# Tuning an antibody Fv against a Methanomicrobiales TPR protein

The target, a tetratricopeptide TPR_1 repeat-containing protein from Methanomicrobiales (possibly one domain of it): MAKYRERNPFAEITLQEANEMKYRNDYANAIEIYDQVLEIDPQNARAFHSKGNAMDLLGRYEEAISCYESALTCDPNNAETLYNKGVTLCKIGRQSEGVECIEQGVSISFGNQ

The starting antibody Fv: VH: QVQLQESGPGLVKPSETLSLTCTVSGFSYSILIVHWVRQAPGKGLEWLGVISSDGITAYNTPFTSRLTISVDTSKNQFSLKLSSVTAADTAVYYCARRFHLVFVHWGQGTLVTVSS VL: EIVLTQSPDFQSVTPKEKVTITCRASQSSRSSPHWYQQKPDQSPKLLIKHAGTLQSGIPSRFSGSGSGTDFTLTINSLEAEDAATYYCQQGGSSSLTFGQGTKLEIK

The predicted pose of the binder on its target:
């Protein structure tokens, strides 16, 4: 069985609020709400991942990479997180590292072991 | 403009179930998050619980055995039921929309009196 | 869960006076308390979010500050219309909590 963690309903509701803000392109406020999610549920990989996406959309690339790394600490084989980290690395000129992350994400999506 | 309005009976007998509806209007979001807060006469604000429009709920611990919050998304109506009421449940009941972590939109409140 | 304790519970105040209300959290958190004003027979009204961010339409005589576990709401040069009850509010891991309230009355 993959990783099991009991979800905190209050964190889940707060995550929905953050995702709605991000959907409406209010990335700064979404980040603020993602931080509240992470205070409630510090190992929420989805919150770290989505915060990273919001950081990237604001052009805060180093912070985005840090968020993606925290997401990967919580969920090490998340293909989408690896891909997004890799794309952001490429945006800041760390091309070799970025391509490596993208290839790892693609490998996981195709089921390589 | 987002607007919230509480409705329901103003008088409930002890041991019965208090039942209220909050109707939300204005432009809609893909997810609505509605909280219930009450205030006993002359007392402070007390958070009861929250529901998202897809039905996820969280309740304040003292109320977990008596409180049910539900939603009818086709009408943007949020319901509160509090069972086995006593005089201690006499209060003004508010529904409020949390937006950006704060309560910006509040209903006007409805007084519910628990009395024989 | 975070318990919020306000001080004072009640204060009689004079117009033009500087008034300070405190909110103490039982534990530190990355989020900071919000402040609401409630006048008799009205719903609460948001004044300040995240300890210090004054909301649009709120007079500049209101300000907030603090960090860690100790937070304050300040009214510089109180006006008669500021007679109300003031609440701080913060989220915890499974609930939201309000302070017990601080009632300000004129004279």
């Amino acid at each position: 069985m993959a990783k099991y963690r009991e979800r905190n309903p209050f964190a889940e509701i707060t995550l929905q609020e953050a995702n709605e803000m991000k959907y409406r392109n209010d990335y700064a406020n979404a980040i603020e709400i993602y931080d509240q999610v992470l205070e409630i549920d510090p190992q929420n990989a989805r919150a770290f991942h989505s915060k990273g996406n919001a950081m990237d959309l604001l052009g805060r690339y180093e912070e985005a990479i840090s968020c993606y790394e925290s997401a990967l600490t919580c969920d090490p084989n998340n293909a989408e997180t690896l891909y997004n980290k890799g794309v952001t690395l490429c945006k800041i000129g760390r091309q070799s590292e970025g391509v490596e992350c993208i290839e790892q994400g693609v490998s996981i999506s195709f089921g390589n072991q | 403009q987002v607007q919230l309005q509480e409705s329901g009976p103003g008088l409930v007998k002890p041991s019965e179930t208090l039942s209220l509806t909050c109707t939300v209007s204005g432009f809609s979001y893909s997810i609505l998050i509605v909280h219930w807060v009450r205030q006993a006469p002359g007392k402070g604000l007390e958070w009861l619980g929250v529901i998202s429009s897809d039905g996820i709920t969280a309740y304040n611990t003292p109320f977990t055995s008596r409180l049910t919050i539900s939603v009818d998304t086709s009408k943007n109506q949020f319901s509160l039921k509090l069972s086995s009421v006593t005089a201690a449940d006499t209060a003004v009941y508010y529904c409020a929309r949390r937006f950006h972590l704060v309560f910006v939109h509040w209903g006007q409140g409805t007084l519910v009196t628990v009395s024989s | 869960e975070i318990v919020l304790t306000q001080s004072p519970d009640f204060q009689s105040v004079t117009p033009k006076e500087k008034v300070t209300i405190t909110c103490r959290a039982s534990q530190s958190s990355r989020s900071s308390p919000h402040w609401y004003q409630q006048k008799p027979d009205q719903s609460p009204k948001l004044l300040i979010k995240h300890a210090g961010t004054l909301q649009s339409g709120i007079p500049s005589r209101f300000s907030g500050s603090g960090s860690g576990t100790d937070f304050t709401l300040t009214i510089n040069s109180l006006e008669a219309e500021d007679a109300a009850t003031y609440y701080c509010q913060q989220g915890g891991s499974s609930s939201l909590t309000f302070g017990q309230g601080t009632k300000l009355e004129i004279k």

Antibody residues carry H: or L: for the heavy or light chain, and unprefixed residues belong to the target. Numbering runs sequentially along each chain. All structures and binding outcomes here were computed, not measured.

The site was a helical surface where hydrophobic F10, I13, M21 and I33 lay among polar Q16 and Q36 and acidic E17, E20 and E39. At the start, CDR-H2 covered F10, I13 and Q16, CDR-H1 reached E20 and R24, CDR-H3 engaged E17 and I33, and CDR-L1 met E39. Each trial mutated the best design so far, called the parent sequence.

## Trial 1

With H:I31L in CDR-H1 and L:G92R in CDR-L3, predicted affinity rose. The leucine kept the isoleucine's contact with Q16 and also reached E20, perhaps because it branches farther from the backbone. The arginine only grazed E39 and I40, though its charge may have suited this acidic surface. Nearby packing increased while hydrogen bonds to E20, N29 and E32 disappeared. Both mutations were carried forward.

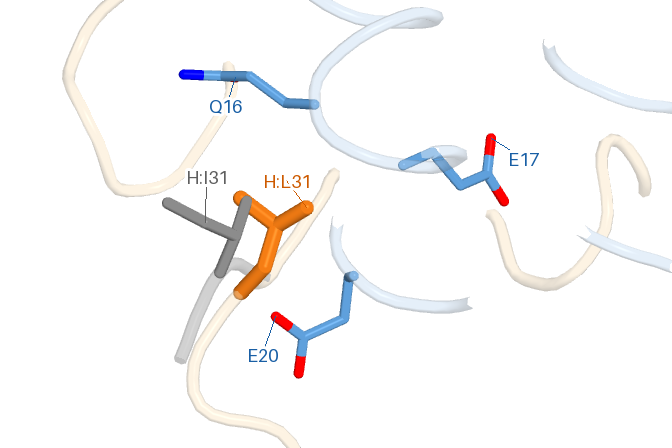
H:I31L beside Q16, E17 and E20, with the old side chain gray, the new one orange and target residues blue. Throughout, dashed lines are the polar contacts of just the one model drawn; the discussion ignores those that don't recur across predictions.

## Trial 2

The combination of H:V50T and H:S52A in CDR-H2 with H:R98K in CDR-H3 underperformed badly in silico. Threonine gave up the valine's packing against F10 and I13, and alanine lacked the hydroxyl that had bonded to Q16. Lysine preserved the positive charge but reproduced neither the arginine's salt bridge to E17 nor its hydrogen bond to T14. Each conservative-looking substitution had removed a specific interaction.

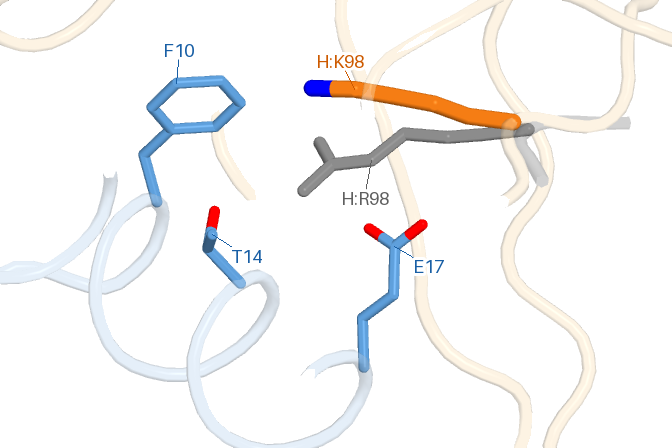
H:R98K with F10, T14 and E17.

## Trial 3

H:D54E, H:I56T, L:R30K and L:S94A together outperformed the parent sequence in silico and were kept. In CDR-H2, the longer glutamate lay against Q16 while still bonding to it. Threonine, branched like isoleucine, preserved the contacts with P9, E12 and I13 and added its own hydrogen bond to Q16. In the light chain, lysine held E39 as arginine had, and alanine met I40. Fuller engagement of Q16 plausibly contributed, though no mutation was tested alone.

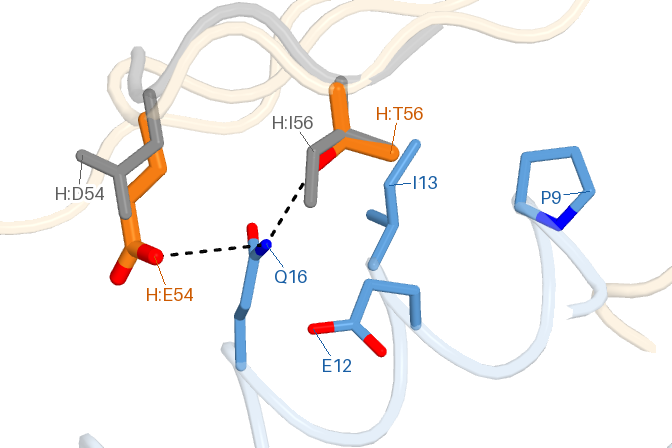
H:I56T and H:D54E with P9, E12, I13 and Q16.

## Trial 4

H:T56V, H:L101N, L:R92Y and L:S93G lowered predicted affinity. Valine has nearly threonine's shape and kept its packing, but could not bond to Q16. Asparagine traded the leucine's packing against I33 and Q36 for a hydrogen bond to Q36. In CDR-L3, tyrosine lost the bond to the E39 backbone and glycine lost the one to T14. These losses probably added up.

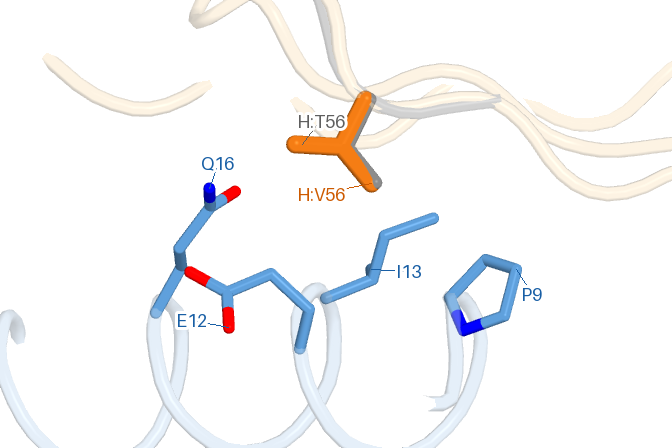
H:T56V beside P9, E12, I13 and Q16.

## Trial 5

A variant carrying H:H100S, H:L101Q and L:S29V underperformed in silico. Serine retained the backbone bond to E17 but shed the histidine's contacts with M21, N29, E32 and I33. In CDR-L1, valine could not replace the serine's bond to E39, and neighboring bonds to E39 also vanished. Glutamine kept the leucine's contacts and added a bond to Q36, so the other two mutations looked the likelier causes.

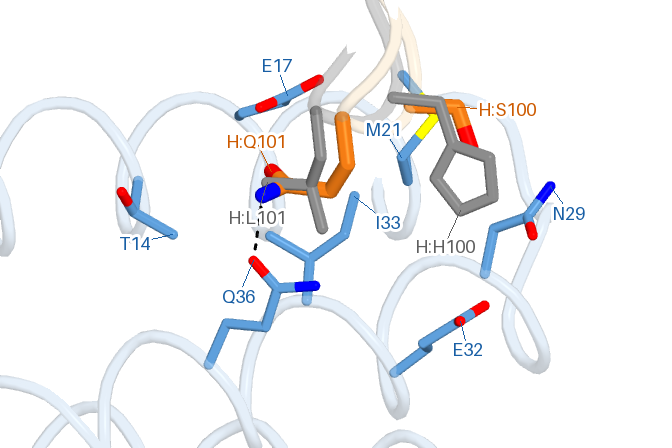
H:L101Q and H:H100S with E17, M21, N29, E32, I33 and Q36.

## Trial 6

When H:R98P was paired with L:S31E, predicted affinity fell sharply. Proline abandoned the E17 salt bridge and the T14 hydrogen bond, and its ring may also have strained the base of CDR-H3. The new CDR-L1 glutamate still bonded to Q36 and now rested against it. The contacts thus pointed toward the proline, although extra negative charge near an acidic site could have contributed.

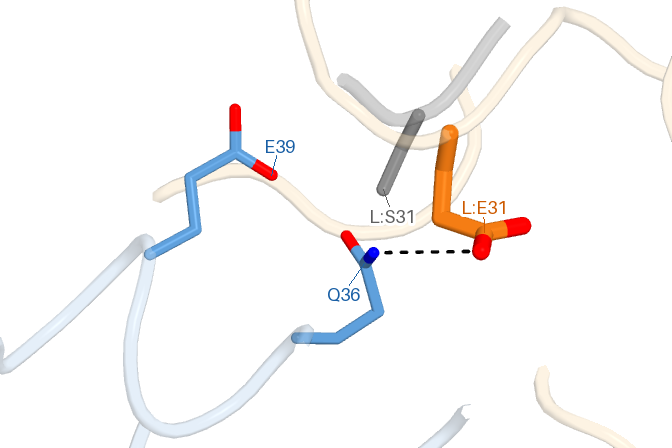
L:S31E near Q36 and E39.

## Trial 7

H:E54Q, H:R98V and L:S93V gave a design that underperformed the parent sequence in silico. Glutamine engaged Q16 just as glutamate had, suggesting that this contact needed no charge. The heavy-chain valine, short and neutral, lost the arginine's links to E17 and T14. The light-chain valine found F10 but surrendered the serine's hydrogen bond to T14.

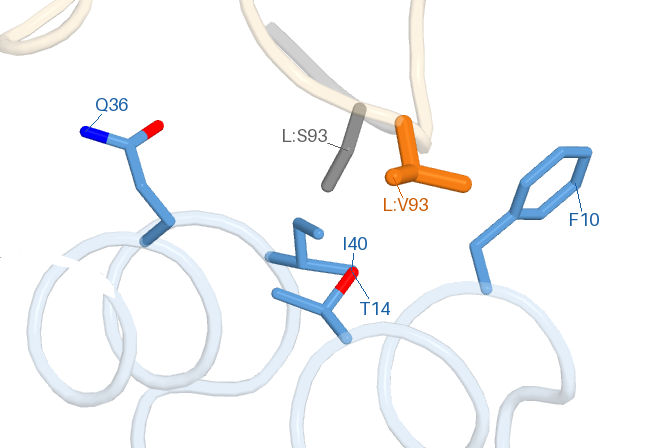
L:S93V among F10, T14, Q36 and I40.

## Trial 8

After H:Y29N, H:L31H, H:V50Y and H:F99I, predicted affinity fell steeply. The complex could not be modelled reliably, leaving the new contacts unknown. In the parent sequence, H:Y29 had leaned on E20 and R24, H:L31 on Q16, E17 and E20, H:V50 on I13, and H:F99 on M21. Reshaping all three heavy-chain loops at once may have disrupted too much packing.

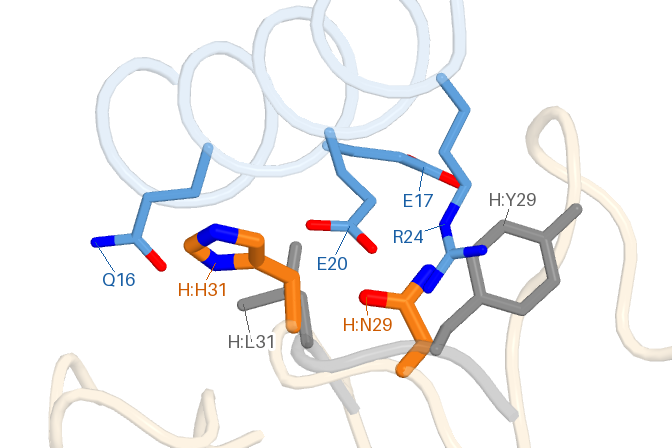
H:L31H and H:Y29N laid onto the earlier design's pose, with Q16, E17, E20 and R24.

## Trial 9

H:A58G, H:L101Q and L:S95M raised predicted affinity, and this variant became the parent sequence. Glutamine kept the leucine's backbone bond to E17 and its contact with I33, while its amide bonded to E17 and Q36. In CDR-L3, methionine settled against the F10 ring, which serine had only brushed. These gains apparently outweighed the glycine's lost packing with P9 and F10 and the loss of CDR-H1 backbone bonds to E20 and R24. The same glutamine had appeared in trial 5, so its companion mutations evidently mattered.

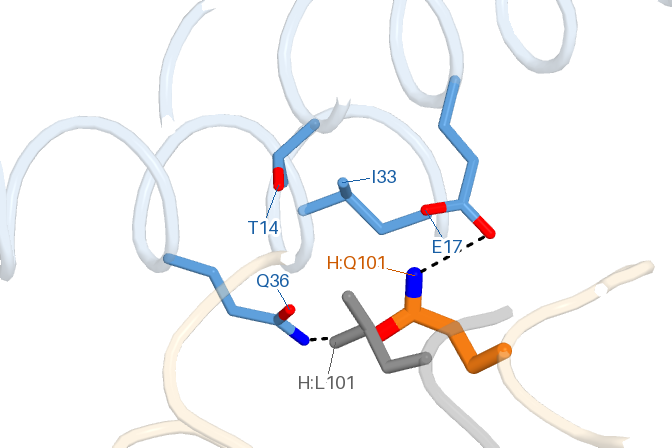
H:L101Q with T14, E17, I33 and Q36.

## Trial 10

The set H:E54L, H:R98Q, L:S31T and L:R92E underperformed in silico. Leucine still touched Q16 but could not bond to it, and glutamine reduced the E17 salt bridge to a hydrogen bond. The new glutamate kept the arginine's contact with I40 but put a negative charge close to E39. Threonine's closer fit against Q36 apparently did not offset the poorer electrostatics.

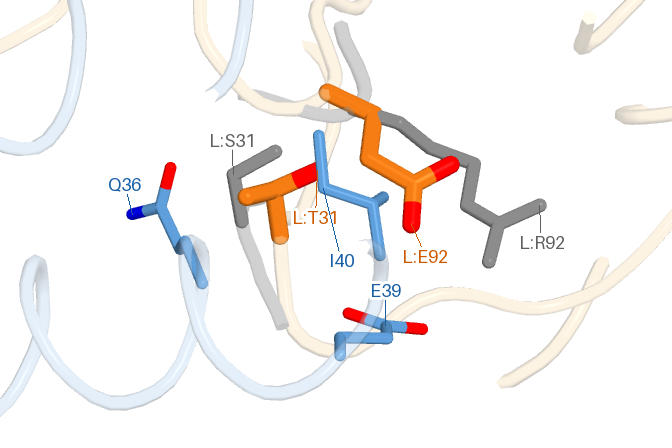
L:R92E and L:S31T with Q36, E39 and I40.

## Trial 11

Two CDR-H2 mutations, H:S52V and H:G58R, brought a large fall in predicted affinity. No dependable binding geometry emerged, so any explanation is tentative. Valine removed the hydroxyl that had bonded to Q16, while arginine introduced bulk and charge where glycine had sat near hydrophobic F10 and I13.

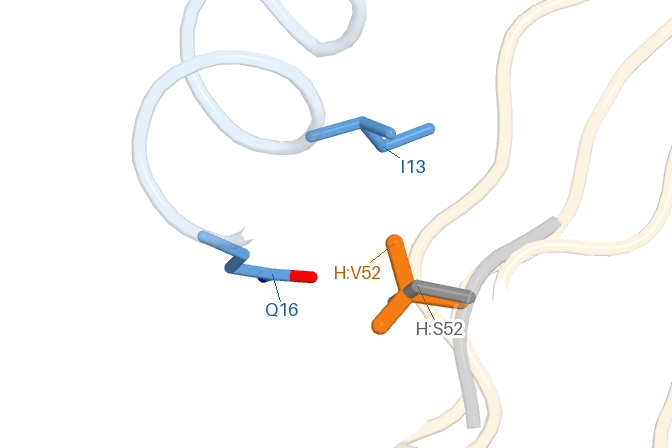
H:S52V laid onto the earlier design's pose, with I13 and Q16.

## Trial 12

With H:E54S, H:T56M and L:A94M, predicted affinity fell. Serine still bonded to Q16 but no longer lay against it. The heavy-chain methionine covered P9, E12 and I13 without the threonine's bond to Q16. The light-chain methionine reached as far as E17, but the alanine's backbone bond to T14 disappeared, as did the side-chain bond from H:Q101 to E17. Wider packing seemed a poor exchange for these hydrogen bonds.

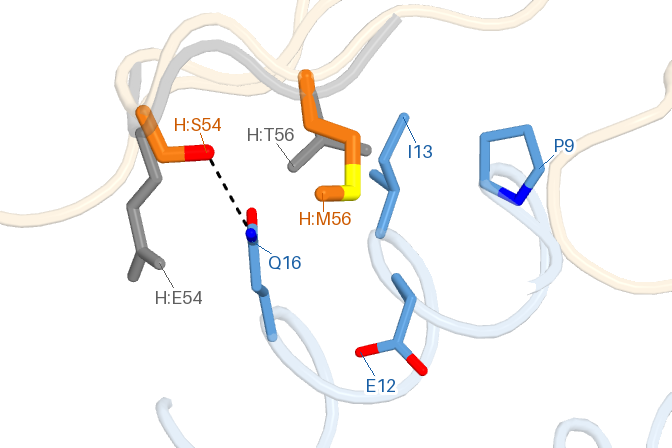
H:T56M and H:E54S with P9, E12, I13 and Q16.

## Trial 13

H:I33W, H:Q101R and L:K30E underperformed by a wide margin in silico, and the modelled arrangement was too uncertain to show why. Tryptophan may have been too large for the isoleucine's place against I13 and E17, and arginine too long for the glutamine's place between E17 and Q36. Reversing the charge of a lysine that had rested against E39 could also have caused repulsion.

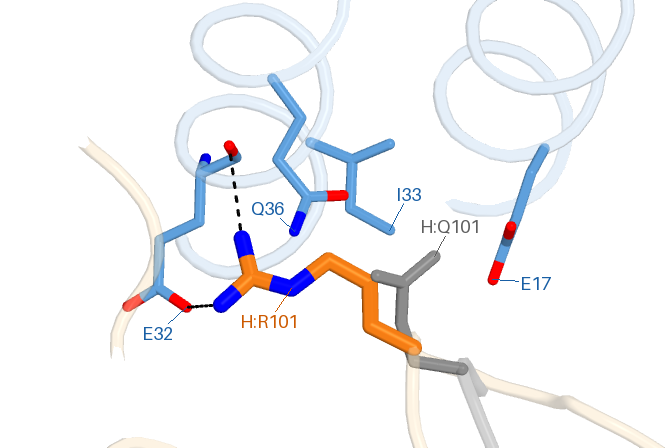
H:Q101R with E17, E32, I33 and Q36.

## Trial 14

Combining H:I33L, H:S52G, H:E54I and L:S31T made predicted affinity fall markedly. The Fv could not be placed on the target with confidence. On chemical grounds, neither glycine nor isoleucine could supply the former side-chain bonds to Q16, and leucine may have fitted differently against I13 and E17. The threonine replaced a serine that had only skimmed Q36.

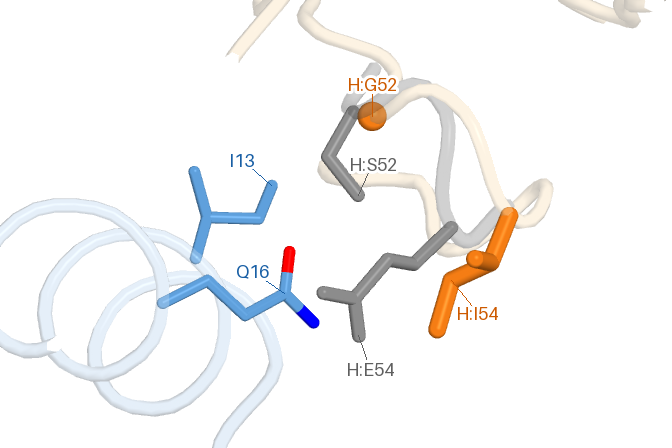
H:E54I and H:S52G laid onto the earlier design's pose, with I13 and Q16.

## Trial 15

The light-chain pair L:S28Y and L:S93V underperformed in silico. Tyrosine found no lasting partner where serine had grazed E39. Valine lay against Q36 and I40 but lost the serine's contact with T14 and its bond to the Q36 backbone. L:S29 also lost its bond to E39, and L:K30 its packing against Q36 and E39, suggesting a disturbed CDR-L1.

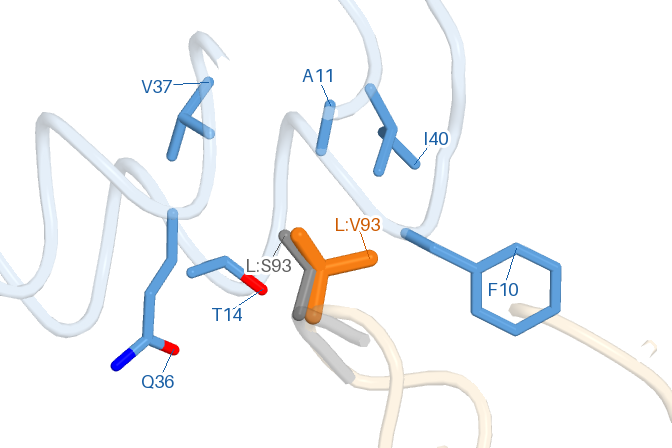
L:S93V surrounded by F10, A11, T14, Q36, V37 and I40.

## Trial 16

L:S93G and L:M95A left predicted affinity about the same, and the parent sequence was retained. Glycine gave up the bond to the Q36 backbone and most of the contact with T14 and I40. Alanine still reached F10, although neighboring L:A94 no longer did. The contacts did not explain why these losses cost so little, but neither original side chain seemed essential here.

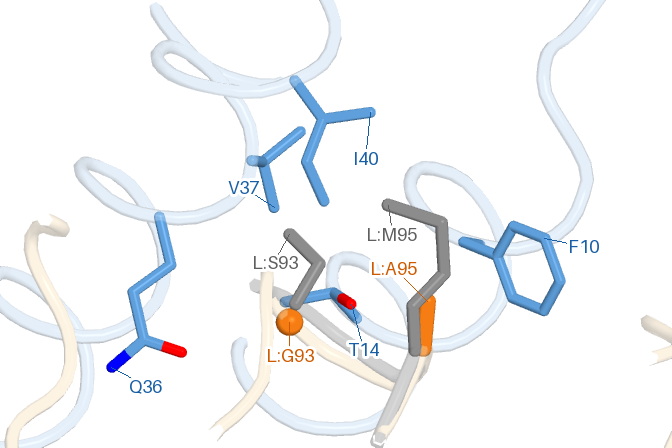
L:S93G and L:M95A with F10, T14, Q36, V37 and I40.

## Trial 17

H:I33N, H:Q101I, L:R92V and L:M95L underperformed severely in silico. Asparagine bonded to E17 but gave up the packing against I13 and E17. The new CDR-H3 isoleucine touched I33 without any of the glutamine's bonds to E17 or Q36. In CDR-L3, valine met T14 and Q36 in place of I40, and leucine lost F10. CDR-H2 also loosened around F10 and Q16, so the damage appeared widespread.

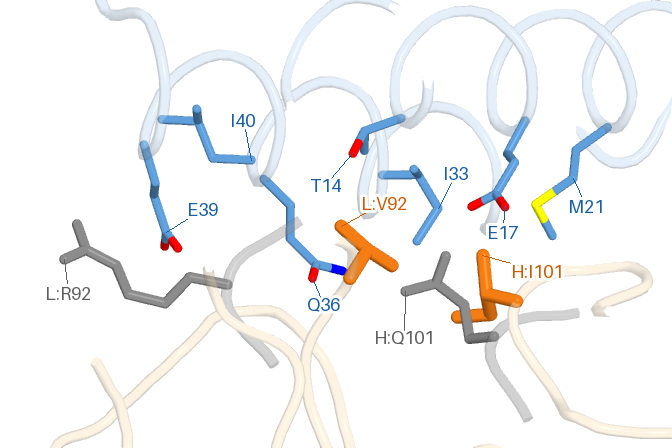
H:Q101I and L:R92V with T14, E17, M21, I33, Q36, E39 and I40.

## The final design and what the predictions favor

The best design came from trial 9 and far outperformed the start in silico. It carried H:I31L, H:D54E, H:I56T, H:A58G, H:L101Q, L:R30K, L:G92R, L:S94A and L:S95M.

Its sequence: VH: QVQLQESGPGLVKPSETLSLTCTVSGFSYSLLIVHWVRQAPGKGLEWLGVISSEGTTGYNTPFTSRLTISVDTSKNQFSLKLSSVTAADTAVYYCARRFHQVFVHWGQGTLVTVSS VL: EIVLTQSPDFQSVTPKEKVTITCRASQSSKSSPHWYQQKPDQSPKLLIKHAGTLQSGIPSRFSGSGSGTDFTLTINSLEAEDAATYYCQQGRSAMLTFGQGTKLEIK

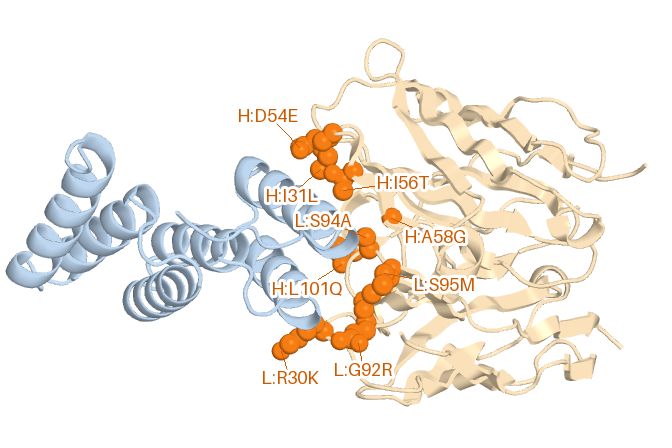
The whole final complex, with the target pale blue, the binder pale orange and side chains that differ from the start as orange spheres.

Because mutations always came in groups, preferences at single positions remain inferences. The predictions favor well-placed polar partners for E17 and Q16. For E17, that means a salt bridge from H:R98, since every variant replacing it underperformed, even with lysine, and an amide at H:Q101 that also reaches Q36. For Q16, it means small hydroxyl side chains at H:S52 and H:T56 and a longer hydrogen-bonding one at H:E54.

They also favor close, mostly hydrophobic cover over F10 and I13 from H:I33, H:W47, H:V50 and L:A94, with H:L31 against Q16 and E20. Near E39, they prefer a hydrogen-bond donor at L:S29 and basic side chains at L:K30 and L:R92. L:S93 and L:M95 tolerated being trimmed together.

The changes to avoid, by these predictions, are new acidic residues near E39, much bulkier side chains beside F10 and I13, and hydrophobic replacements that sacrifice hydrogen bonds to Q16, E17 or E39.